# Mutating an antibody Fv against a HotDog ACOT-type domain

An aspartate sits on a helix in the middle of this site, with a tryptophan from the starting antibody lying against it. The target is a HotDog ACOT-type domain-containing protein from Planctomycetota. However plausible, the structures and binding effects described here are computed, not measured.

Target: MMPRDTNAHGTIFGGVILSYMDQAGAIGARHTLLAAGAREKPLVSVAIDRVEFLKPIYVGDVVSFITNVTRTGKTSLTVQIVVNADRKGESVEMTRGSITYVTVELGAEGHAPVNLDA

Starting Fv: VH: QVQLQESGPGLVKPSETLSLTCTVSGGSISILFFPWGWIRQPPGKGLEWIGSIYFFGFTYYNPSLKSRVTISVDTSKNQFSLKMNSMTAADTAVYYCARALRFWMDLLSSKNGYVVVYWGQGTLVTVSS VL: QSALTQPPSVSGAPGQRVAISCTGSSANTKGSSLFHWYQQLPRTAPKLLIYGGNYRASGVPDRFSGSQSGTSASLVITGLQPEDEADYFCQSYDDSLNVQVFGTGTKVTVL

Modelled complex:
């Protein structure tokens, strides 16, 4: 975690953690799509749920993001993201949540889902 | 379909504070997934990003404007707002509210997948003594 | 805030090809940066034209195409039409300022 991602007390802003979880989840979704032979299409995060901020994350923490695709729909993937930190040599869960990504095409009047290339 | 409409004064005196509101219709504001932002365009000139509000009210501002800009959201009214202090003639511009999308294209997705898809009609704000 | 550099204007006769360049700094384009293009007709708000470097927004004619490589992007209009006369802006992320940035804008004139 970068120093510019903290408040004056050295803790990581919750919005920053969510932004990194979103990035990790998108990578996990993309890996799953590529492994299934799907063509590359834009992904947009459209839902987040089951967010639990269990413990604060501080400057200097080494964090890992564990992602698992838990659901695949016609136009969407749902990814669980677990954020762990190393505390005293043990991996401790700090935060978790699920993010749903949709494959889309974009237009001047908005965005529309498109089918995954299944 | 989502529509955005700016409202606020068209004339602001130097040193005063601009206050603009964007009303969203045809959809609900959710600060969890889509950045909501403000962009301005001085007459005959280019576009300048002012700032956006994102995840749980978290904001990012253009560093050149950050000291005098506040963006806020009121989900109960389906609105978001811009306040800009200490206005000068250089701040005369058309002000657009906008909704962006963050999207991901490859394994090395970056923070810069931000694209503006929904634009308001724009409102001219003139700063005149 | 650093802007992306575009030529101030380009022109072409109907049916011709024009190209618009968009150049950012090397810090902004580490292969993960995406460029987008907006068309702004006179006295209207901009609208999305190209996203993700080369994806055409829904409803945009196929005479518009985009590409990107490294720190730069290009918008090409083939078969130029009178209605293409507009201002065109690119957009990307400025990593040095941690902000979204727009290009300086290019006026396309149809002769």
């Amino acid at each position: 975690m970068m120093p510019r991602d903290t408040n004056a007390h050295g803790t990581i802003f919750g919005g920053v953690i969510l932004s990194y979880m979103d990035q990790a989840g998108a990578i996990g979704a993309r890996h799953t799509l590529l492994a299934a032979g799907a063509r590359e299409k834009p992904l947009v995060s459209v839902a987040i749920d089951r967010v639990e901020f269990l413990k604060p994350i501080y400057v200097g923490d080494v964090v890992s993001f564990i992602t698992n695709v838990t659901r695949t729909g016609k136009t969407s993937l749902t990814v669980q993201i677990v954020v762990n930190a190393d505390r005293k040599g043990e991996s401790v869960e700090m935060t978790r949540g699920s993010i749903t990504y949709v494959t889309v095409e974009l237009g001047a009047e908005g965005h529309a889902p498109v089918n995954l290339d299944a | 379909q989502v529509q955005l409409q700016e409202s606020g004064p068209g004339l602001v005196k130097p040193s005063e504070t601009l206050s603009l509101t964007c009303t969203v219709s045809g959809g609900s504001i959710s600060i969890l997934f889509f950045p909501w932002g403000w962009i301005r365009q001085p007459p005959g000139k280019g576009l300048e990003w002012i700032g956006s509000i994102y995840f749980f009210g978290f904001t990012y501002y253009n560093p050149s404007l950050k000291s005098r800009v506040t963006i806020s959201v009121d989900t109960s009214k389906n609105q978001f707002s811009l306040k800009m202090n200490s206005m000068t003639a250089a701040d005369t511009a058309v002000y657009y509210c906008a909704r962006a999308l963050r999207f991901w294209m490859d394994l090395l997705s970056s923070k810069n997948g931000y694209v503006v898809v929904y634009w308001g009609q724009g409102t001219l704000v003139t700063v005149s003594s | 805030q650093s802007a992306l550099t575009q030529p101030p204007s380009v022109s072409g006769a109907p049916g011709q090809r024009v190209a618009i360049s968009c150049t950012g700094s090397s810090a902004n384009t580490k292969g993960s940066s995406l460029f987008h293009w907006y068309q702004q007709l006179p006295r209207t708000a901009p609208k999305l034209l190209i996203y993700g470097g080369n994806y055409r927004a829904s409803g945009v004619p196929d005479r518009f195409s985009g590409s990107q490589s490294g720190t730069s992007a290009s918008l090409v209009i083939t078969g130029l039409q009178p209605e293409d006369e507009a201002d065109y802006f690119c957009q990307s992320y400025d990593d040095s300022l941690n902000v979204q940035v727009f290009g300086t804008g290019t006026k396309v004139t149809v002769l």

Numbering runs sequentially along each chain, not by an antibody scheme. Binder residues are marked VH or VL, and all others are the target's. The template is the best design so far.

## Design 1: VH F34D and Y118S

VH F34 in CDR-H1 grazes V44, S45 and H111, while VH Y118 in CDR-H3 rests on E109 and G110. The variant is dropped, as it is predicted to bind worse. No reliable pose emerges, so the loss of either ring could be responsible.

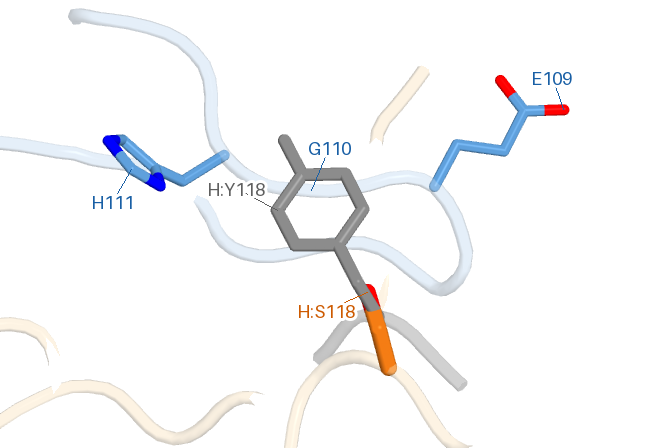
VH Y118S near E109, G110 and H111, with the old side chain gray, the new one orange and target residues blue. Only one of the repeated predictions is pictured each time, with dashes for its possible hydrogen bonds; the description keeps to bonds found in a majority of the models.

## Design 2: VH F34M and F103S

VH F34 changes again, now with VH F103, which lies against P42. For this binder, the pair greatly hinders predicted binding. The pose is uncertain, but serine probably leaves the proline poorly covered.

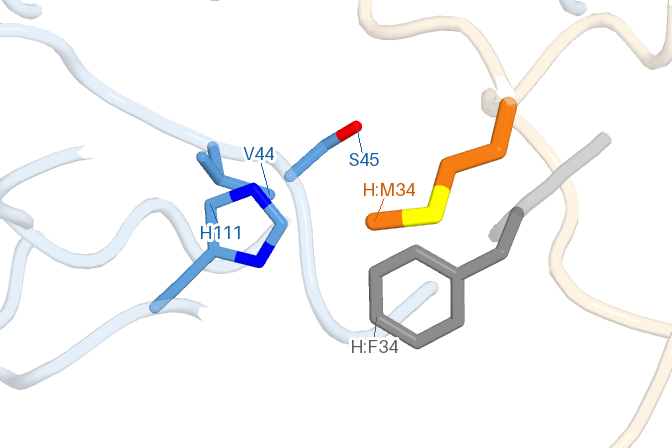
VH F34M near V44, S45 and H111.

## Design 3: VH L101R

VH L101 in CDR-H3 nestles among target V44, L106 and H111. In modelled binding, the template has a large advantage over this variant. The complex cannot be placed confidently; a long, charged side chain likely suits this mostly nonpolar spot poorly.

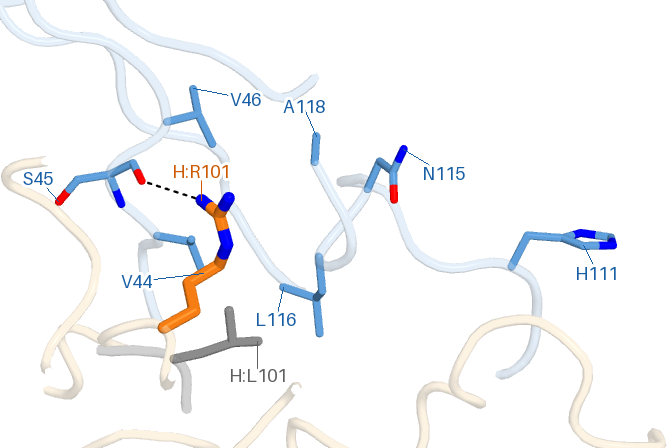
VH L101R near V44, S45, V46 and H111.

## Design 4: VH F33M, F55T and R102Y

VH F33 covers A47 and I48, VH F55 has no steady contact, and VH R102 brushes S19, D22 and the L43–S45 strand. Introducing these mutations is predicted to lower binding sharply. Without a dependable pose, the cause stays open.

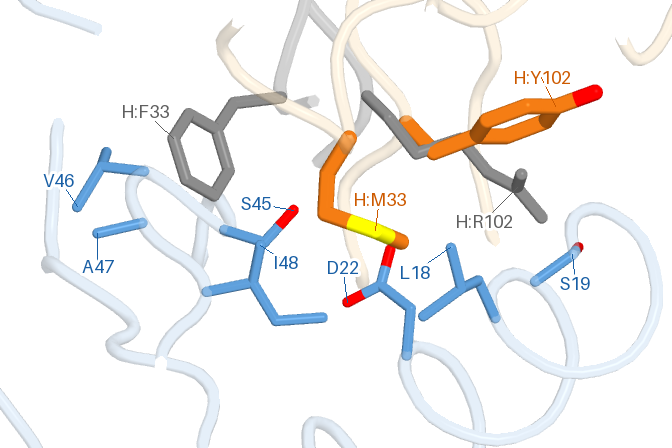
VH F33M and R102Y near S19, D22, S45, A47 and I48.

## Design 5: VH W104Y and V117D

VH W104 lies between helix residues D22, Q23 and A26 and strand residues L43 and Y101. VH V117 touches G110. The variant is a keeper: it is predicted to bind better and becomes the template.

VH Y104 retains backbone hydrogen bonds to R30 and L43, adding bonds to D22 and the Q23 backbone. VH D117 hydrogen-bonds to H111. Tyrosine seems to combine ring packing with a hydroxyl suited to the aspartate, though either mutation could supply the gain.

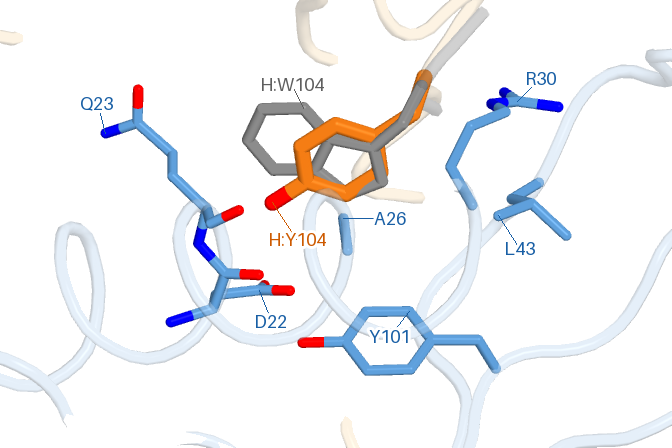
VH W104Y among D22, Q23, A26, R30, L43 and Y101.

## Design 6: VH F103I

In the template, VH F103 rests on P42 and V44. For this binder, isoleucine helps predicted binding and is carried forward. It touches the same residues, and some contacts elsewhere disappear, so contacts alone do not explain the gain. A β-branched residue may favor an extended backbone beside the target strand.

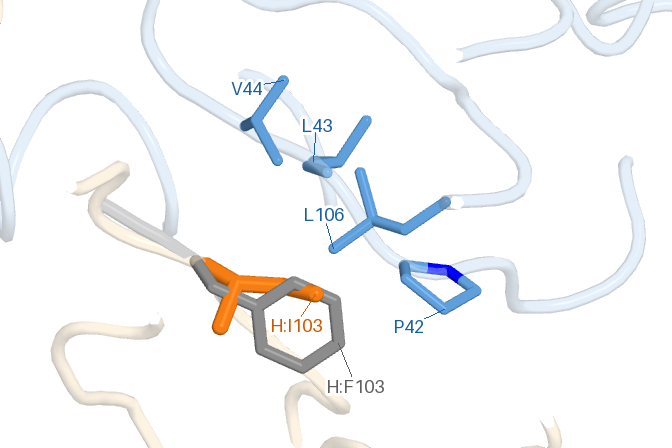
VH F103I near target P42, L43, V44 and L106.

## Design 7: VH I31N, F55Y and K111R

Of these positions, only VH F55 in CDR-H2 has a steady partner, L18. Compared on predicted binding, the template comes out ahead. VH Y55 leaves L18, VH N31 only skims V46, and VH R111 stays free. VH R102 also loses its hydrogen bonds to S19 and S45, which may contribute.

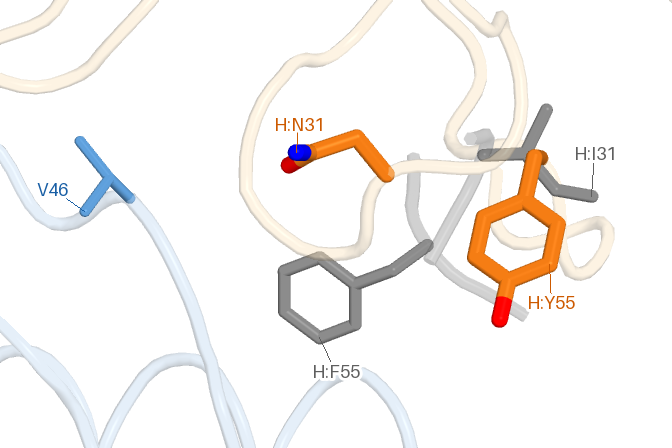
VH F55Y and I31N with V46, the old binder laid onto the new pose.

## Design 8: VH D106L, K111R and V116F

VH D106 sits near the like-charged E40, while VH K111 and V116 make no lasting contact. Introducing this set is expected to lower binding greatly.

VH L106 meets R30, L33, L34 and E40, but the pose shifts and contacts with V46 and Q23 are lost. Neither VH R111 nor VH F116 engages firmly. The bulky phenylalanine might distort CDR-H3, though it is not tested alone.

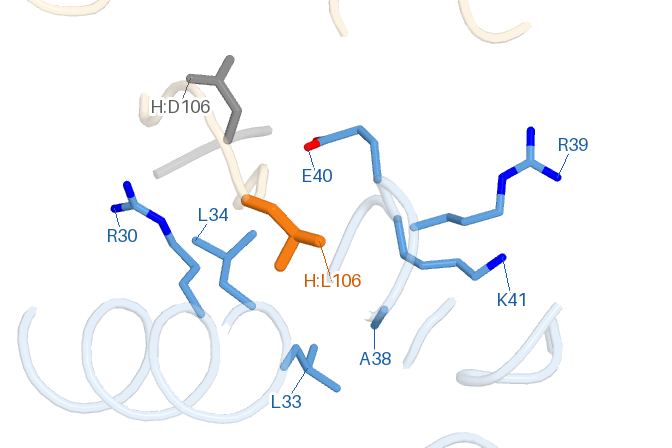
VH D106L near R30, L33, L34 and E40.

## Design 9: VL Y51H

Framework residue VL Y51 leans on target L106 and hydrogen-bonds to its backbone. The variant is dropped for weaker predicted binding. Histidine keeps the packing but loses the bond, probably because it lacks tyrosine's reach.

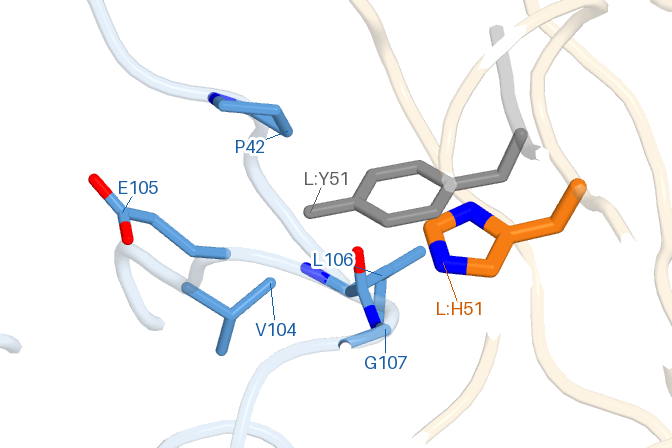
VL Y51H near target P42, E105, L106 and G107.

## Design 10: VH F55K and L101H, VL S96G

VH F55 contacts L18, VH L101 contacts V44, and VL S96 just reaches R4. For this binder, the combination severely hinders modelled binding. VH K55 bonds to the I48 backbone, VH H101 still meets V44, and VL G96 has no steady partner. These contacts hardly explain the loss, though added polarity at VH 101 is a suspect.

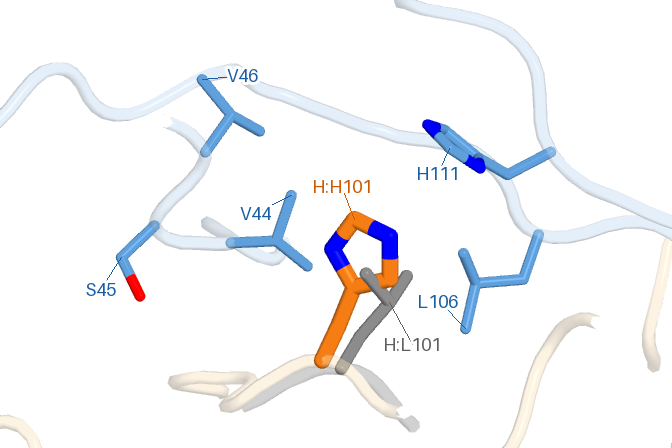
VH L101H near target V44, L106 and H111.

## Design 11: VH F55Y, F58L and D106P

VH F55 touches L18, VH F58 lies over G14 and G15, and VH D106 neighbors E40. Against the template, predicted binding is roughly a tie, and the template stays.

In a shifted pose, VH L58 covers F13, G15 and V16, and VH P106 contacts L43 and R30. VH Y55 disengages and VH R102 loses its bonds to S19 and S45, so gains and losses may cancel.

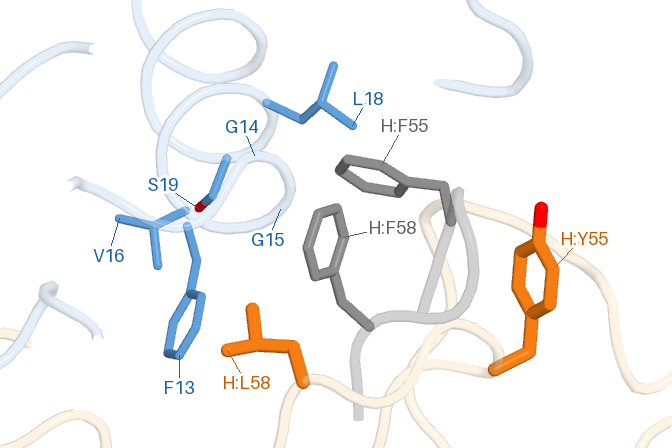
VH F58L and F55Y near F13, G14, G15, V16 and L18.

## Design 12: VH M105L, D106L and S110Y

VH M105 rests on P42 with its backbone bonded to R30, VH D106 remains near E40, and VH S110 is unengaged. Introducing these mutations is predicted to raise binding, making this the template.

VH L105 lies against E40 and P42, and VH Y110 reaches I27. VH L106 settles on A26 and L43, its backbone bonding to R30 and E40. Relieving repulsion and covering nonpolar helix surface may both help, but design 8 shows that VH D106L does not guarantee a gain.

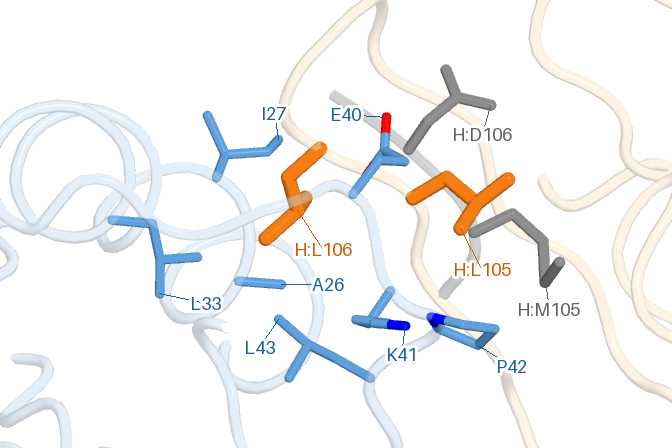
VH D106L and M105L near A26, E40, P42 and L43.

## Design 13: VH L101A and Y104S, VL R56L

VH L101 sits on V44, VH Y104 engages D22, Q23 and A26, and VL R56 grazes E105. The variant is dropped, with far weaker predicted binding.

VH S104 keeps only the backbone bond to L43, VH A101 scarcely reaches V44, and VL L56 still grazes E105. The smaller VH side chains probably leave gaps in the center of the interface.

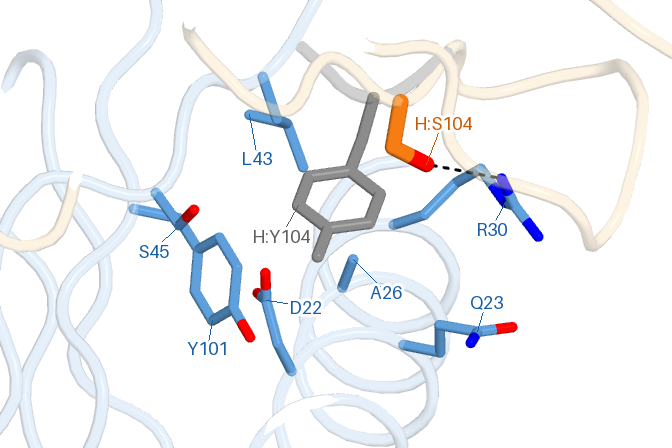
VH Y104S among D22, Q23, A26, L43 and Y101.

## Design 14: VH L32V, F56L and K111R

VH L32 contacts I48, VH F56 contacts G15, and VH K111 is free. For this binder, the set helps predicted binding and is kept.

VH V32 only brushes V46, VH L56 skims L18 and F53, and VH R111 has no steady partner. The benefit may be indirect: VH R102 regains its backbone bond to S45 and VH F34 returns to V46, perhaps because smaller side chains let the loops settle.

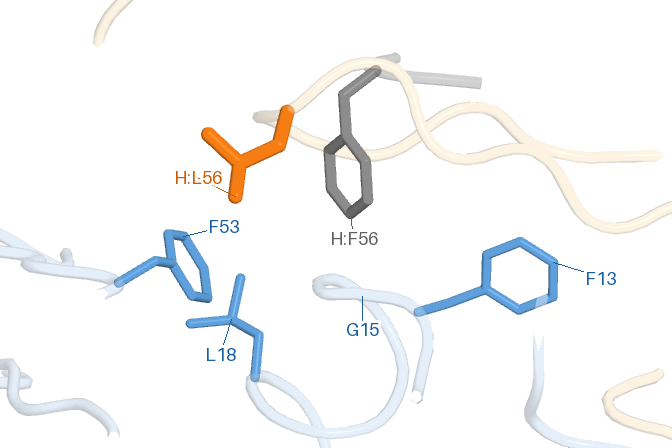
VH F56L near F13, G15, L18 and F53.

## Design 15: VH R102Y and Y104W, VL Y55M

VH R102 hydrogen-bonds to S19 and S45, VH Y104 to D22 and Q23, and VL Y55 to the E40 backbone. In predicted binding, the advantage goes to the template by a wide margin.

All those bonds vanish. VH Y102 merely grazes L43 and V44, and VL M55 holds only P42, although VH W104 fills its pocket and bonds to S45. The lost polar network is a likely cause, with no single mutation isolated.

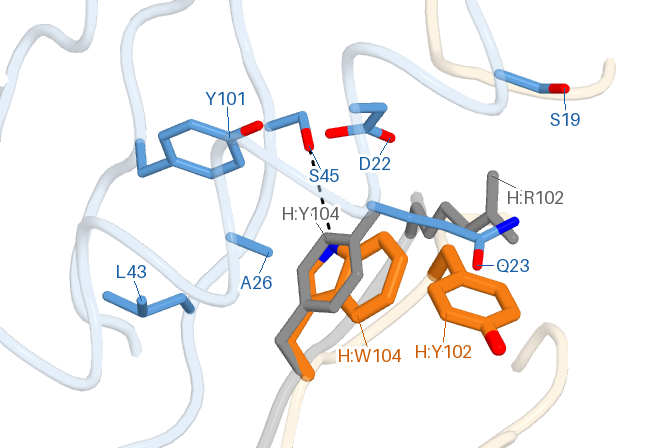
VH Y104W and R102Y near S19, D22, Q23, L43 and S45.

## What this target wants

Design 14 is the best overall and is predicted to bind far better than the start, with a confidently modelled interface. It carries VH L32V, F56L, F103I, W104Y, M105L, D106L, S110Y, K111R and V117D.

Final Fv: VH: QVQLQESGPGLVKPSETLSLTCTVSGGSISIVFFPWGWIRQPPGKGLEWIGSIYFLGFTYYNPSLKSRVTISVDTSKNQFSLKMNSMTAADTAVYYCARALRIYLLLLSYRNGYVVDYWGQGTLVTVSS VL: QSALTQPPSVSGAPGQRVAISCTGSSANTKGSSLFHWYQQLPRTAPKLLIYGGNYRASGVPDRFSGSQSGTSASLVITGLQPEDEADYFCQSYDDSLNVQVFGTGTKVTVL

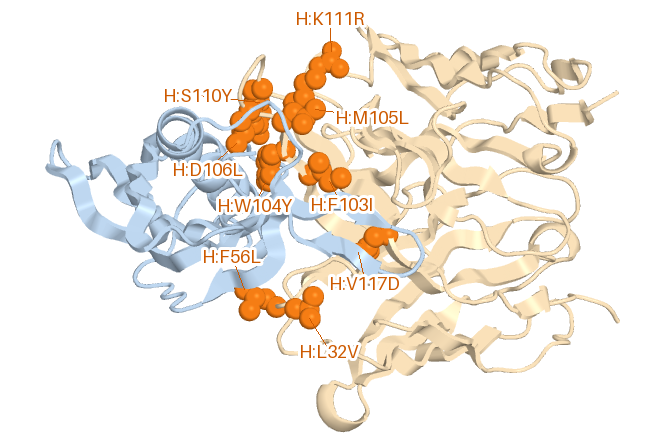
The final complex, with the target pale blue, the binder pale orange and side chains that differ from the start as orange spheres.

The predictions favor a CDR-H3 that pairs its backbone with L43 and S45 while offering polar groups to the helix: tyrosine at VH 104 for D22 and arginine at VH 102 for S19. Beside the strand they favor aliphatic residues, leucine at VH 101 and isoleucine at VH 103, while VL 51 prefers a tyrosine that reaches the backbone of target L106. These last three preferences rest on single mutations.

With less certainty, they favor leucines at VH 105 and 106 near E40, tyrosine at VH 110 over I27, and aspartate at VH 117 for H111. Aromatic rings appear worth keeping at VH 33, 34 and 118 and at VL 55. The predictions argue against a charged, polar or small residue at VH 101, serine at VH 103 or 104, and combinations that give up the hydrogen bonds to S19, D22 and the target backbone.